# Mutating a nanobody against a YfbR-like 5'-deoxynucleotidase

The starting design is a 112-residue nanobody set against a mostly helical patch of the YfbR-like 5'-deoxynucleotidase from Pasteurella multocida.

Target sequence: MAIYLTHSNRVINFQEPEKSDIHIDDIVHHLSMIPRFGGKLDRHYSVLDHSVYVGMIAKTFLKADDETAFAALMHDAQEAFLGDIPSRLKSLLPDYKAIEKSFEKVIQEKFNISMSETIKTFVKCADLLALKAEKEAFINTPID

Starting nanobody: EVQLVESGGGLVQAGGSLRLSCVASGIGSGLNFMAWYRQPPGNERDWVATIKDDITLYADSVKGRFTVSRDNAKNTLYLQMNSLEPEDTATYYCWDVYRKIWGQGTLVTVSS

Residues are numbered sequentially along each chain, without an antibody numbering scheme. All structures and changes in binding here come from computation rather than measurement.

The nanobody's CDR1 loop lays Phe33 against target Thr121, Phe122 and Cys125. CDR2 reaches target Phe61, Leu62, Cys125, Leu128 and Leu129, while CDR3 covers Thr118, Thr121 and Phe122. The framework contributes too: Tyr37 hydrogen-bonds to target Thr121, Trp47 lies on Lys124 and Leu128, and Trp102 meets Glu117.

Each trial mutates the incumbent, the best design so far, and is compared with it.

## Trial 1: Phenylalanine 33 to leucine

Problem: Does phenylalanine 33 to leucine compromise predicted binding?

Solution: Yes, it does. The CDR1 ring spans target Thr121, Phe122 and Cys125, and with leucine the complex cannot be modelled reliably. In this setting, the smaller side chain may cover too little of that surface. The starting design remains the incumbent.

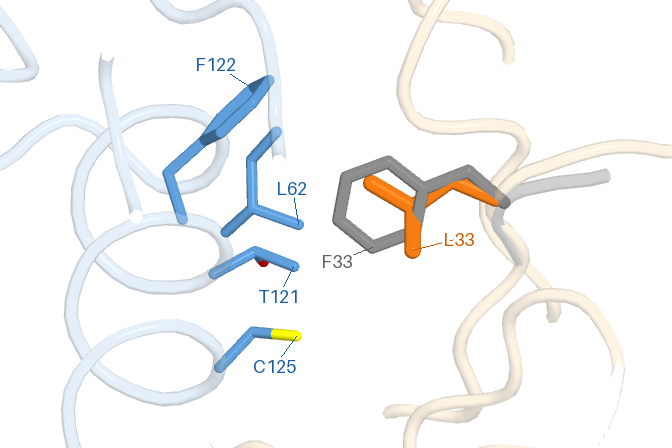
Phenylalanine 33 (gray) to leucine (orange), overlaid on the earlier pose, with target Leu62, Thr121, Phe122 and Cys125 in blue. Each close-up shows one of several predicted models, with close polar atoms joined by dashes; the text goes by what most predictions agree on, which may be fewer bonds.

## Trial 2: Tyrosine 98 to histidine

Problem: What is tyrosine 98 to histidine likely to do to binding?

Solution: It likely diminishes it. In CDR3, Tyr98 hydrogen-bonds to the backbone of target Leu62 and rests against Phe122. Histidine yields no dependable pose, perhaps because this design needs the larger ring to steady it. Tyrosine stays.

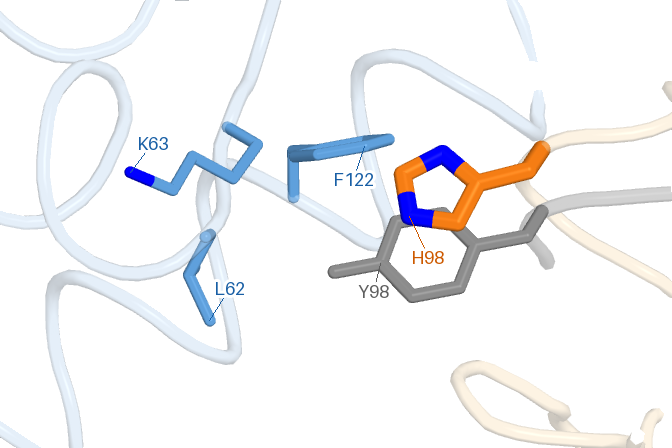
Tyrosine 98 to histidine, with target Leu62, Lys63 and Phe122.

## Trial 3: Threonine 50 to histidine

Problem: How does the threonine 50 to histidine variant compare with the incumbent in affinity?

Solution: It is predicted to fall short. Thr50, in CDR2, only grazes target Thr121 and Cys125, and the variant's placement is uncertain. A bulky, polar ring may not fit that gap. The mutation is dropped.

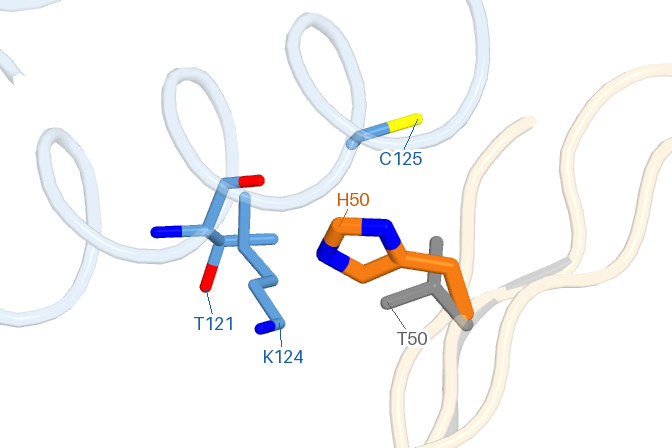
Threonine 50 to histidine, overlaid on the earlier pose, with target Thr121, Lys124 and Cys125.

## Trial 4: Valine 97 to leucine

Problem: Evaluate valine 97 to leucine: better binder, worse or equivalent?

Solution: Better, by prediction. This CDR3 position keeps its contacts with target Thr121 and Phe122. Elsewhere, the binder's Tyr37 now packs against Thr121, and its Thr50 against Cys125. Leucine's extra reach plausibly seats the whole face more snugly. The variant becomes the incumbent.

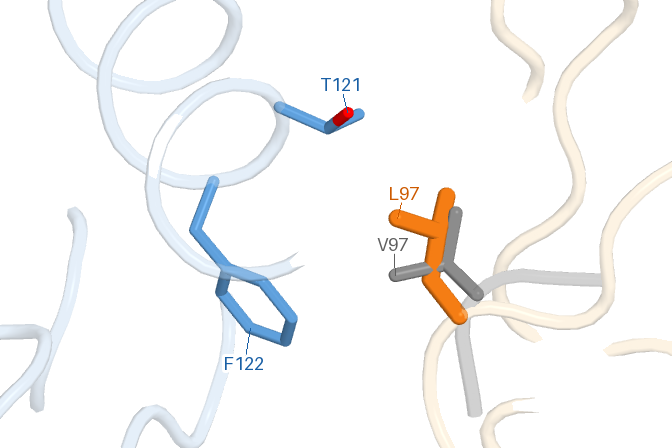
Valine 97 to leucine, with target Thr121 and Phe122.

## Trial 5: Isoleucine 55 to valine

Problem: Does isoleucine 55 to valine weaken binding?

Solution: No, the prediction improves. Isoleucine in CDR2 touches target Phe61 and Leu129, whereas valine touches only Phe61. The binder's Lys52 gains a hydrogen bond to the Phe61 backbone, suggesting that the shorter side chain lets the loop settle closer. Val55 is carried forward.

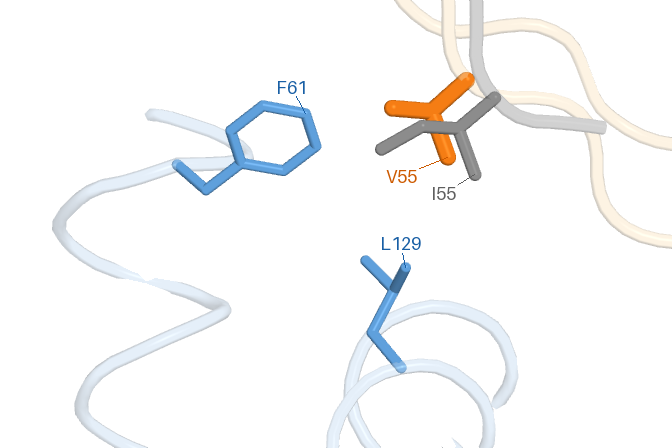
Isoleucine 55 to valine, with target Phe61 and Leu129.

## Trial 6: Leucine 57 to valine

Problem: What effect should leucine 57 to valine have?

Solution: It likely diminishes binding sharply. Valine retains this CDR2 position's contacts with target Cys125 and Leu129 and adds Leu128, but the binder's Phe33 loses Cys125. A short side chain branching near the backbone may shift the fit, though the contacts hardly explain so large a drop. Leucine stays.

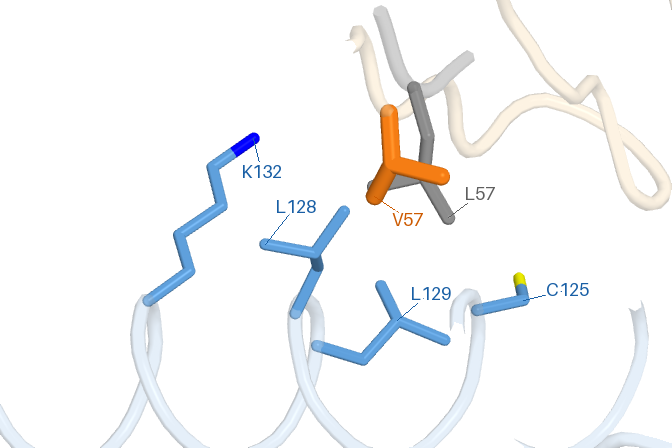
Leucine 57 to valine, with target Cys125, Leu128, Leu129 and Lys132.

## Trial 7: Tryptophan 95 to asparagine

Problem: How does the tryptophan 95 to asparagine variant measure up in affinity?

Solution: It is predicted to outperform the incumbent. By now this CDR3 tryptophan merely brushes target Thr118, and asparagine makes no lasting contact. However, the binder's Arg45 gains a salt bridge with target Glu117, and its Trp102 packs against the same glutamate. Removing bulk may let the framework approach. Asn95 is kept.

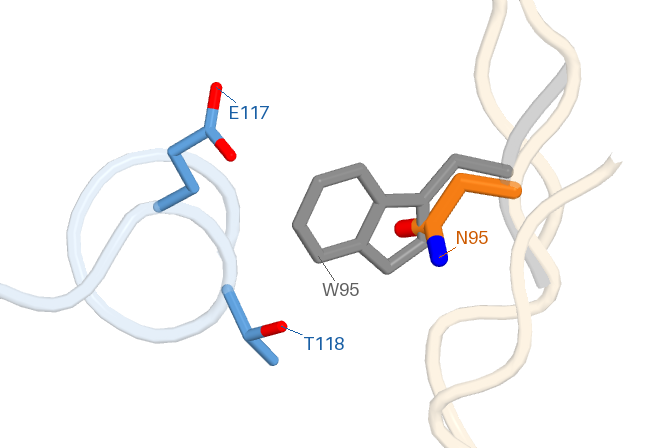
Tryptophan 95 to asparagine, with target Glu117 and Thr118.

## Trial 8: Phenylalanine 33 to leucine

Problem: On the present incumbent, does phenylalanine 33 to leucine make a better, worse or equivalent binder?

Solution: A better one, as modelled. Phenylalanine here touches target Leu62 and Phe122, and leucine keeps Phe122. The binder's Trp47 gains Thr121 and Cys125 on the target, although Lys52 loses its backbone hydrogen bond.

The same mutation hurt in trial 1, when the ring also covered Thr121 and Cys125. The intervening mutations appear to have made that bulk dispensable. Leu33 joins the incumbent.

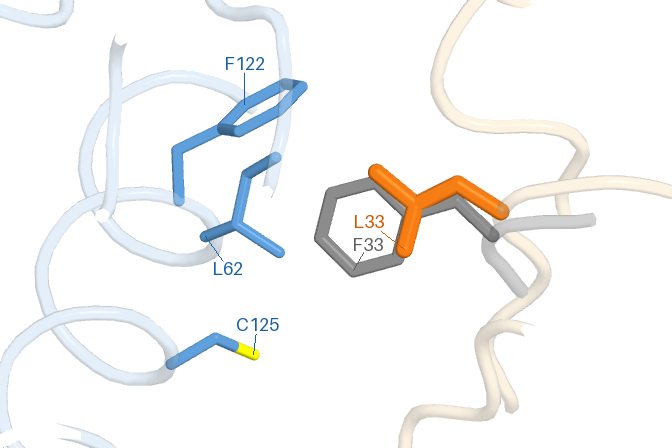
Phenylalanine 33 to leucine, with target Leu62, Phe122 and Cys125.

## Trial 9: Glycine 30 to serine

Problem: Does glycine 30 to serine compromise binding?

Solution: No, it roughly matches the incumbent in prediction. Neither residue at this CDR1 position holds a contact with the target, so the added hydroxyl presumably has little to act on. Glycine stays.

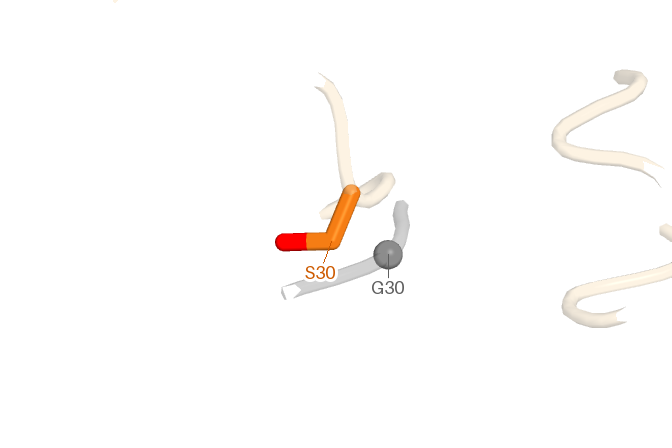
Glycine 30 to serine, with no target residue near enough to draw.

## Trial 10: Aspartate 54 to glycine, tyrosine 58 to phenylalanine, tyrosine 98 to histidine

Problem: What are these three mutations together likely to do to binding?

Solution: They likely enhance it. In CDR2, position 54 stays clear of the target and position 58 skims target Leu128, before and after. His98 preserves the hydrogen bond to the target's Leu62 backbone and the packing on Lys63 and Phe122, giving up only the packing on Leu62.

Histidine, unfavorable in trial 2, is thus acceptable in this company. The contacts do not explain the gain, and no single mutation can take the credit. All three are carried forward.

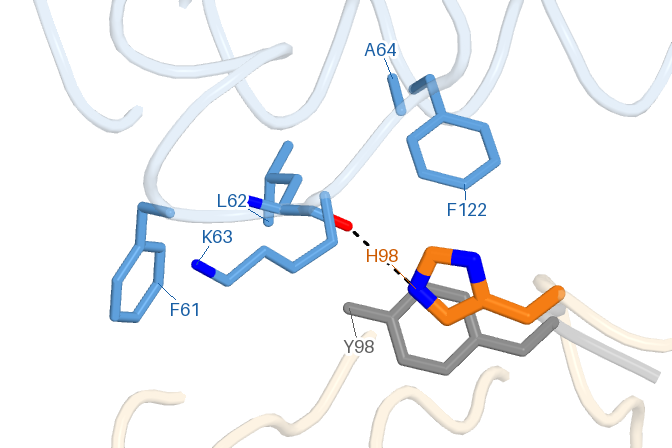
Tyrosine 98 to histidine, with target Phe61, Leu62, Lys63, Ala64 and Phe122.

## Trial 11: Threonine 50 to glycine, valine 55 to asparagine, leucine 57 to proline

Problem: How does this triple variant compare with the incumbent in affinity?

Solution: It is predicted to fall far short. The original CDR2 residues cover target Phe61, Cys125 and Leu129, and the variant finds no convincing pose. Glycine removes a side chain, asparagine brings polarity to an aromatic neighbor, and proline constrains the backbone. Any of these could be responsible, and none is kept.

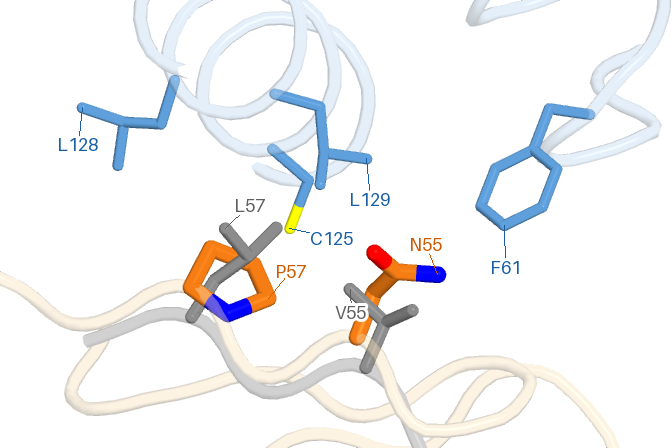
Leucine 57 to proline and valine 55 to asparagine, with target Phe61, Cys125, Leu128 and Leu129.

## Trial 12: Aspartate 53 to glutamate, leucine 57 to arginine, leucine 97 to lysine

Problem: Evaluate this combination: better binder, worse or equivalent?

Solution: Far worse, by prediction, with no trustworthy pose. Asp53 only grazes target Phe61, but Leu57 lies on Cys125 and Leu129, and Leu97 on Thr121 and Phe122. Burying charges against these largely nonpolar surfaces is probably costly, though the mutations cannot be judged separately. The incumbent stands.

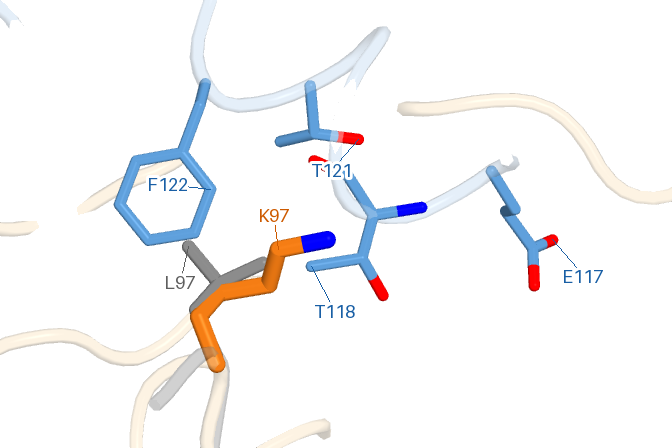
Leucine 97 to lysine, overlaid on the earlier pose, with target Glu117, Thr118, Thr121 and Phe122.

## Trial 13: Leucine 57 to phenylalanine

Problem: Does leucine 57 to phenylalanine cost any affinity?

Solution: No, predicted affinity is about the same. The ring keeps target Cys125 and trades Leu129 for Leu128, while the binder's Leu97 and Trp102 pick up target Thr118. The site seems to accept a larger hydrophobic group without rewarding it. Leucine stays.

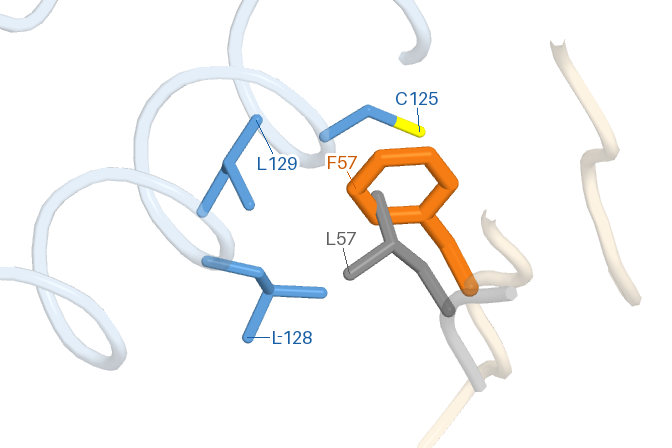
Leucine 57 to phenylalanine, with target Cys125, Leu128 and Leu129.

## Trial 14: Leucine 97 to tyrosine

Problem: What is leucine 97 to tyrosine likely to do to binding?

Solution: It likely diminishes it greatly. Leucine fits against target Thr121 and Phe122, whereas the tyrosine variant cannot be placed with confidence. A long, rigid ring with a polar tip may overfill the space. The mutation is discarded.

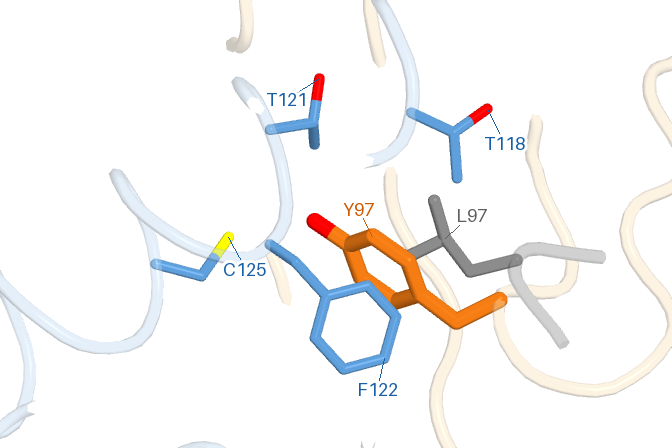
Leucine 97 to tyrosine, with target Thr118, Thr121, Phe122 and Cys125.

## Trial 15: Leucine 97 to proline

Problem: How does the leucine 97 to proline variant compare in affinity?

Solution: Its computed affinity falls well below the incumbent's. Proline keeps target Phe122 but loses Thr121. The binder's Trp47 also leaves Thr121, and its Val55 leaves Phe61, while Tyr37 gains a hydrogen bond to the target's Glu117 backbone. A short, rigid residue here seems to shift the whole interface. Leucine is retained.

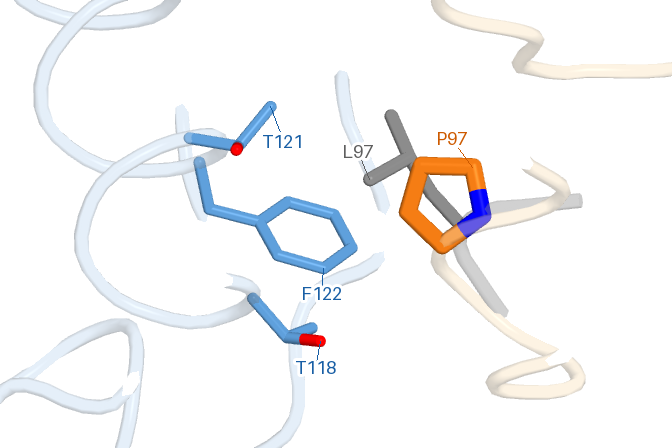
Leucine 97 to proline, with target Thr118, Thr121 and Phe122.

## Trial 16: Leucine 57 to tyrosine

Problem: Evaluate leucine 57 to tyrosine: better binder, worse or equivalent?

Solution: Much worse, as modelled. Leucine's packing on target Cys125 and Leu129 gives way to an unresolved pose. Since phenylalanine is tolerated, the likely culprit is tyrosine's hydroxyl, which may crowd the site or lack a hydrogen-bond partner. The incumbent is unchanged.

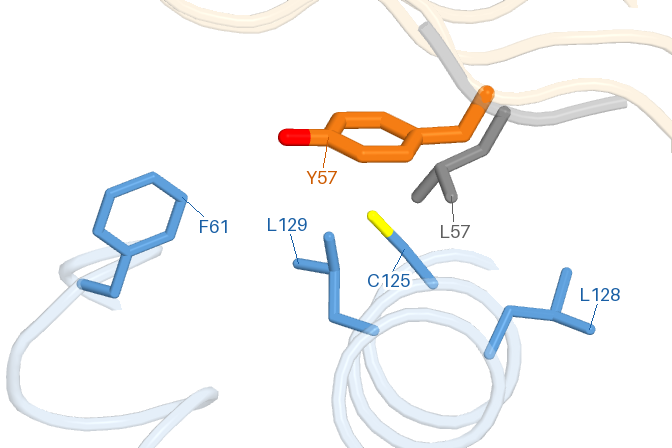
Leucine 57 to tyrosine, with target Phe61, Cys125, Leu128 and Leu129.

## Trial 17: Valine 55 to proline, leucine 57 to phenylalanine, leucine 97 to phenylalanine

Problem: Do these mutations together compromise predicted binding?

Solution: Yes, severely. Pro55 still touches target Phe61, and Phe57 adds Leu128 to Cys125 and Leu129. Phe97 keeps target Phe122 but exchanges Thr121 for Thr68, Thr118 and Ile119. The binder's Trp102 gains Thr118, while its Trp47 loses Lys124, Cys125 and Leu128.

The new contacts apparently cannot make up for unseating Trp47. Phe57 alone is neutral, so suspicion falls on the other mutations or the combination. None is kept.

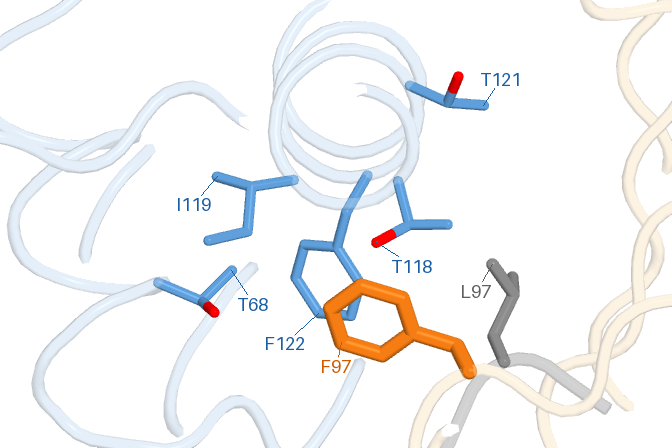
Leucine 97 to phenylalanine, with target Thr68, Thr118, Ile119, Thr121 and Phe122.

## The final design

The best design is the incumbent from trial 10, carrying Leu33, Gly54, Val55, Phe58, Asn95, Leu97 and His98. Its interface is modelled with confidence, and it is predicted to bind far better than the start.

Final sequence: EVQLVESGGGLVQAGGSLRLSCVASGIGSGLNLMAWYRQPPGNERDWVATIKDGVTLFADSVKGRFTVSRDNAKNTLYLQMNSLEPEDTATYYCNDLHRKIWGQGTLVTVSS

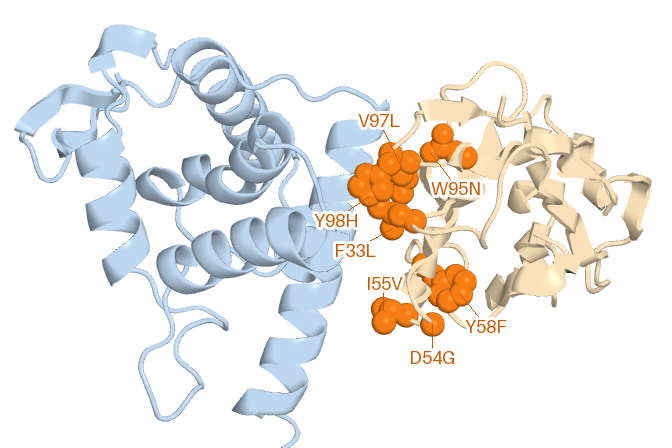
The final complex, with the target pale blue, the binder pale orange and side chains that differ from the start as orange spheres.

## What this target wants from a binder

The predictions favor medium-sized nonpolar side chains over the helical patch. Binder position 97 does best with leucine against target Thr121 and Phe122. Position 57 takes leucine or phenylalanine beside target Cys125, and position 55 prefers valine to isoleucine beside Phe61. Thr50 suits the space next to Cys125.

The favored framework keeps Trp47 across target Thr121, Lys124, Cys125 and Leu128. Polar anchors complete the interface: binder Tyr37 to target Thr121, Arg45 to Glu117, and His98 to the Leu62 backbone. Asparagine at 95 appears to make room for that salt bridge. Leu33 and His98 appear in improved designs only alongside other mutations, so their value depends on context.

The predictions disfavor valine or tyrosine at 57, proline or tyrosine at 97, and histidine at 50. Charges at 57 and 97 also look unpromising, though they are tested only in combination.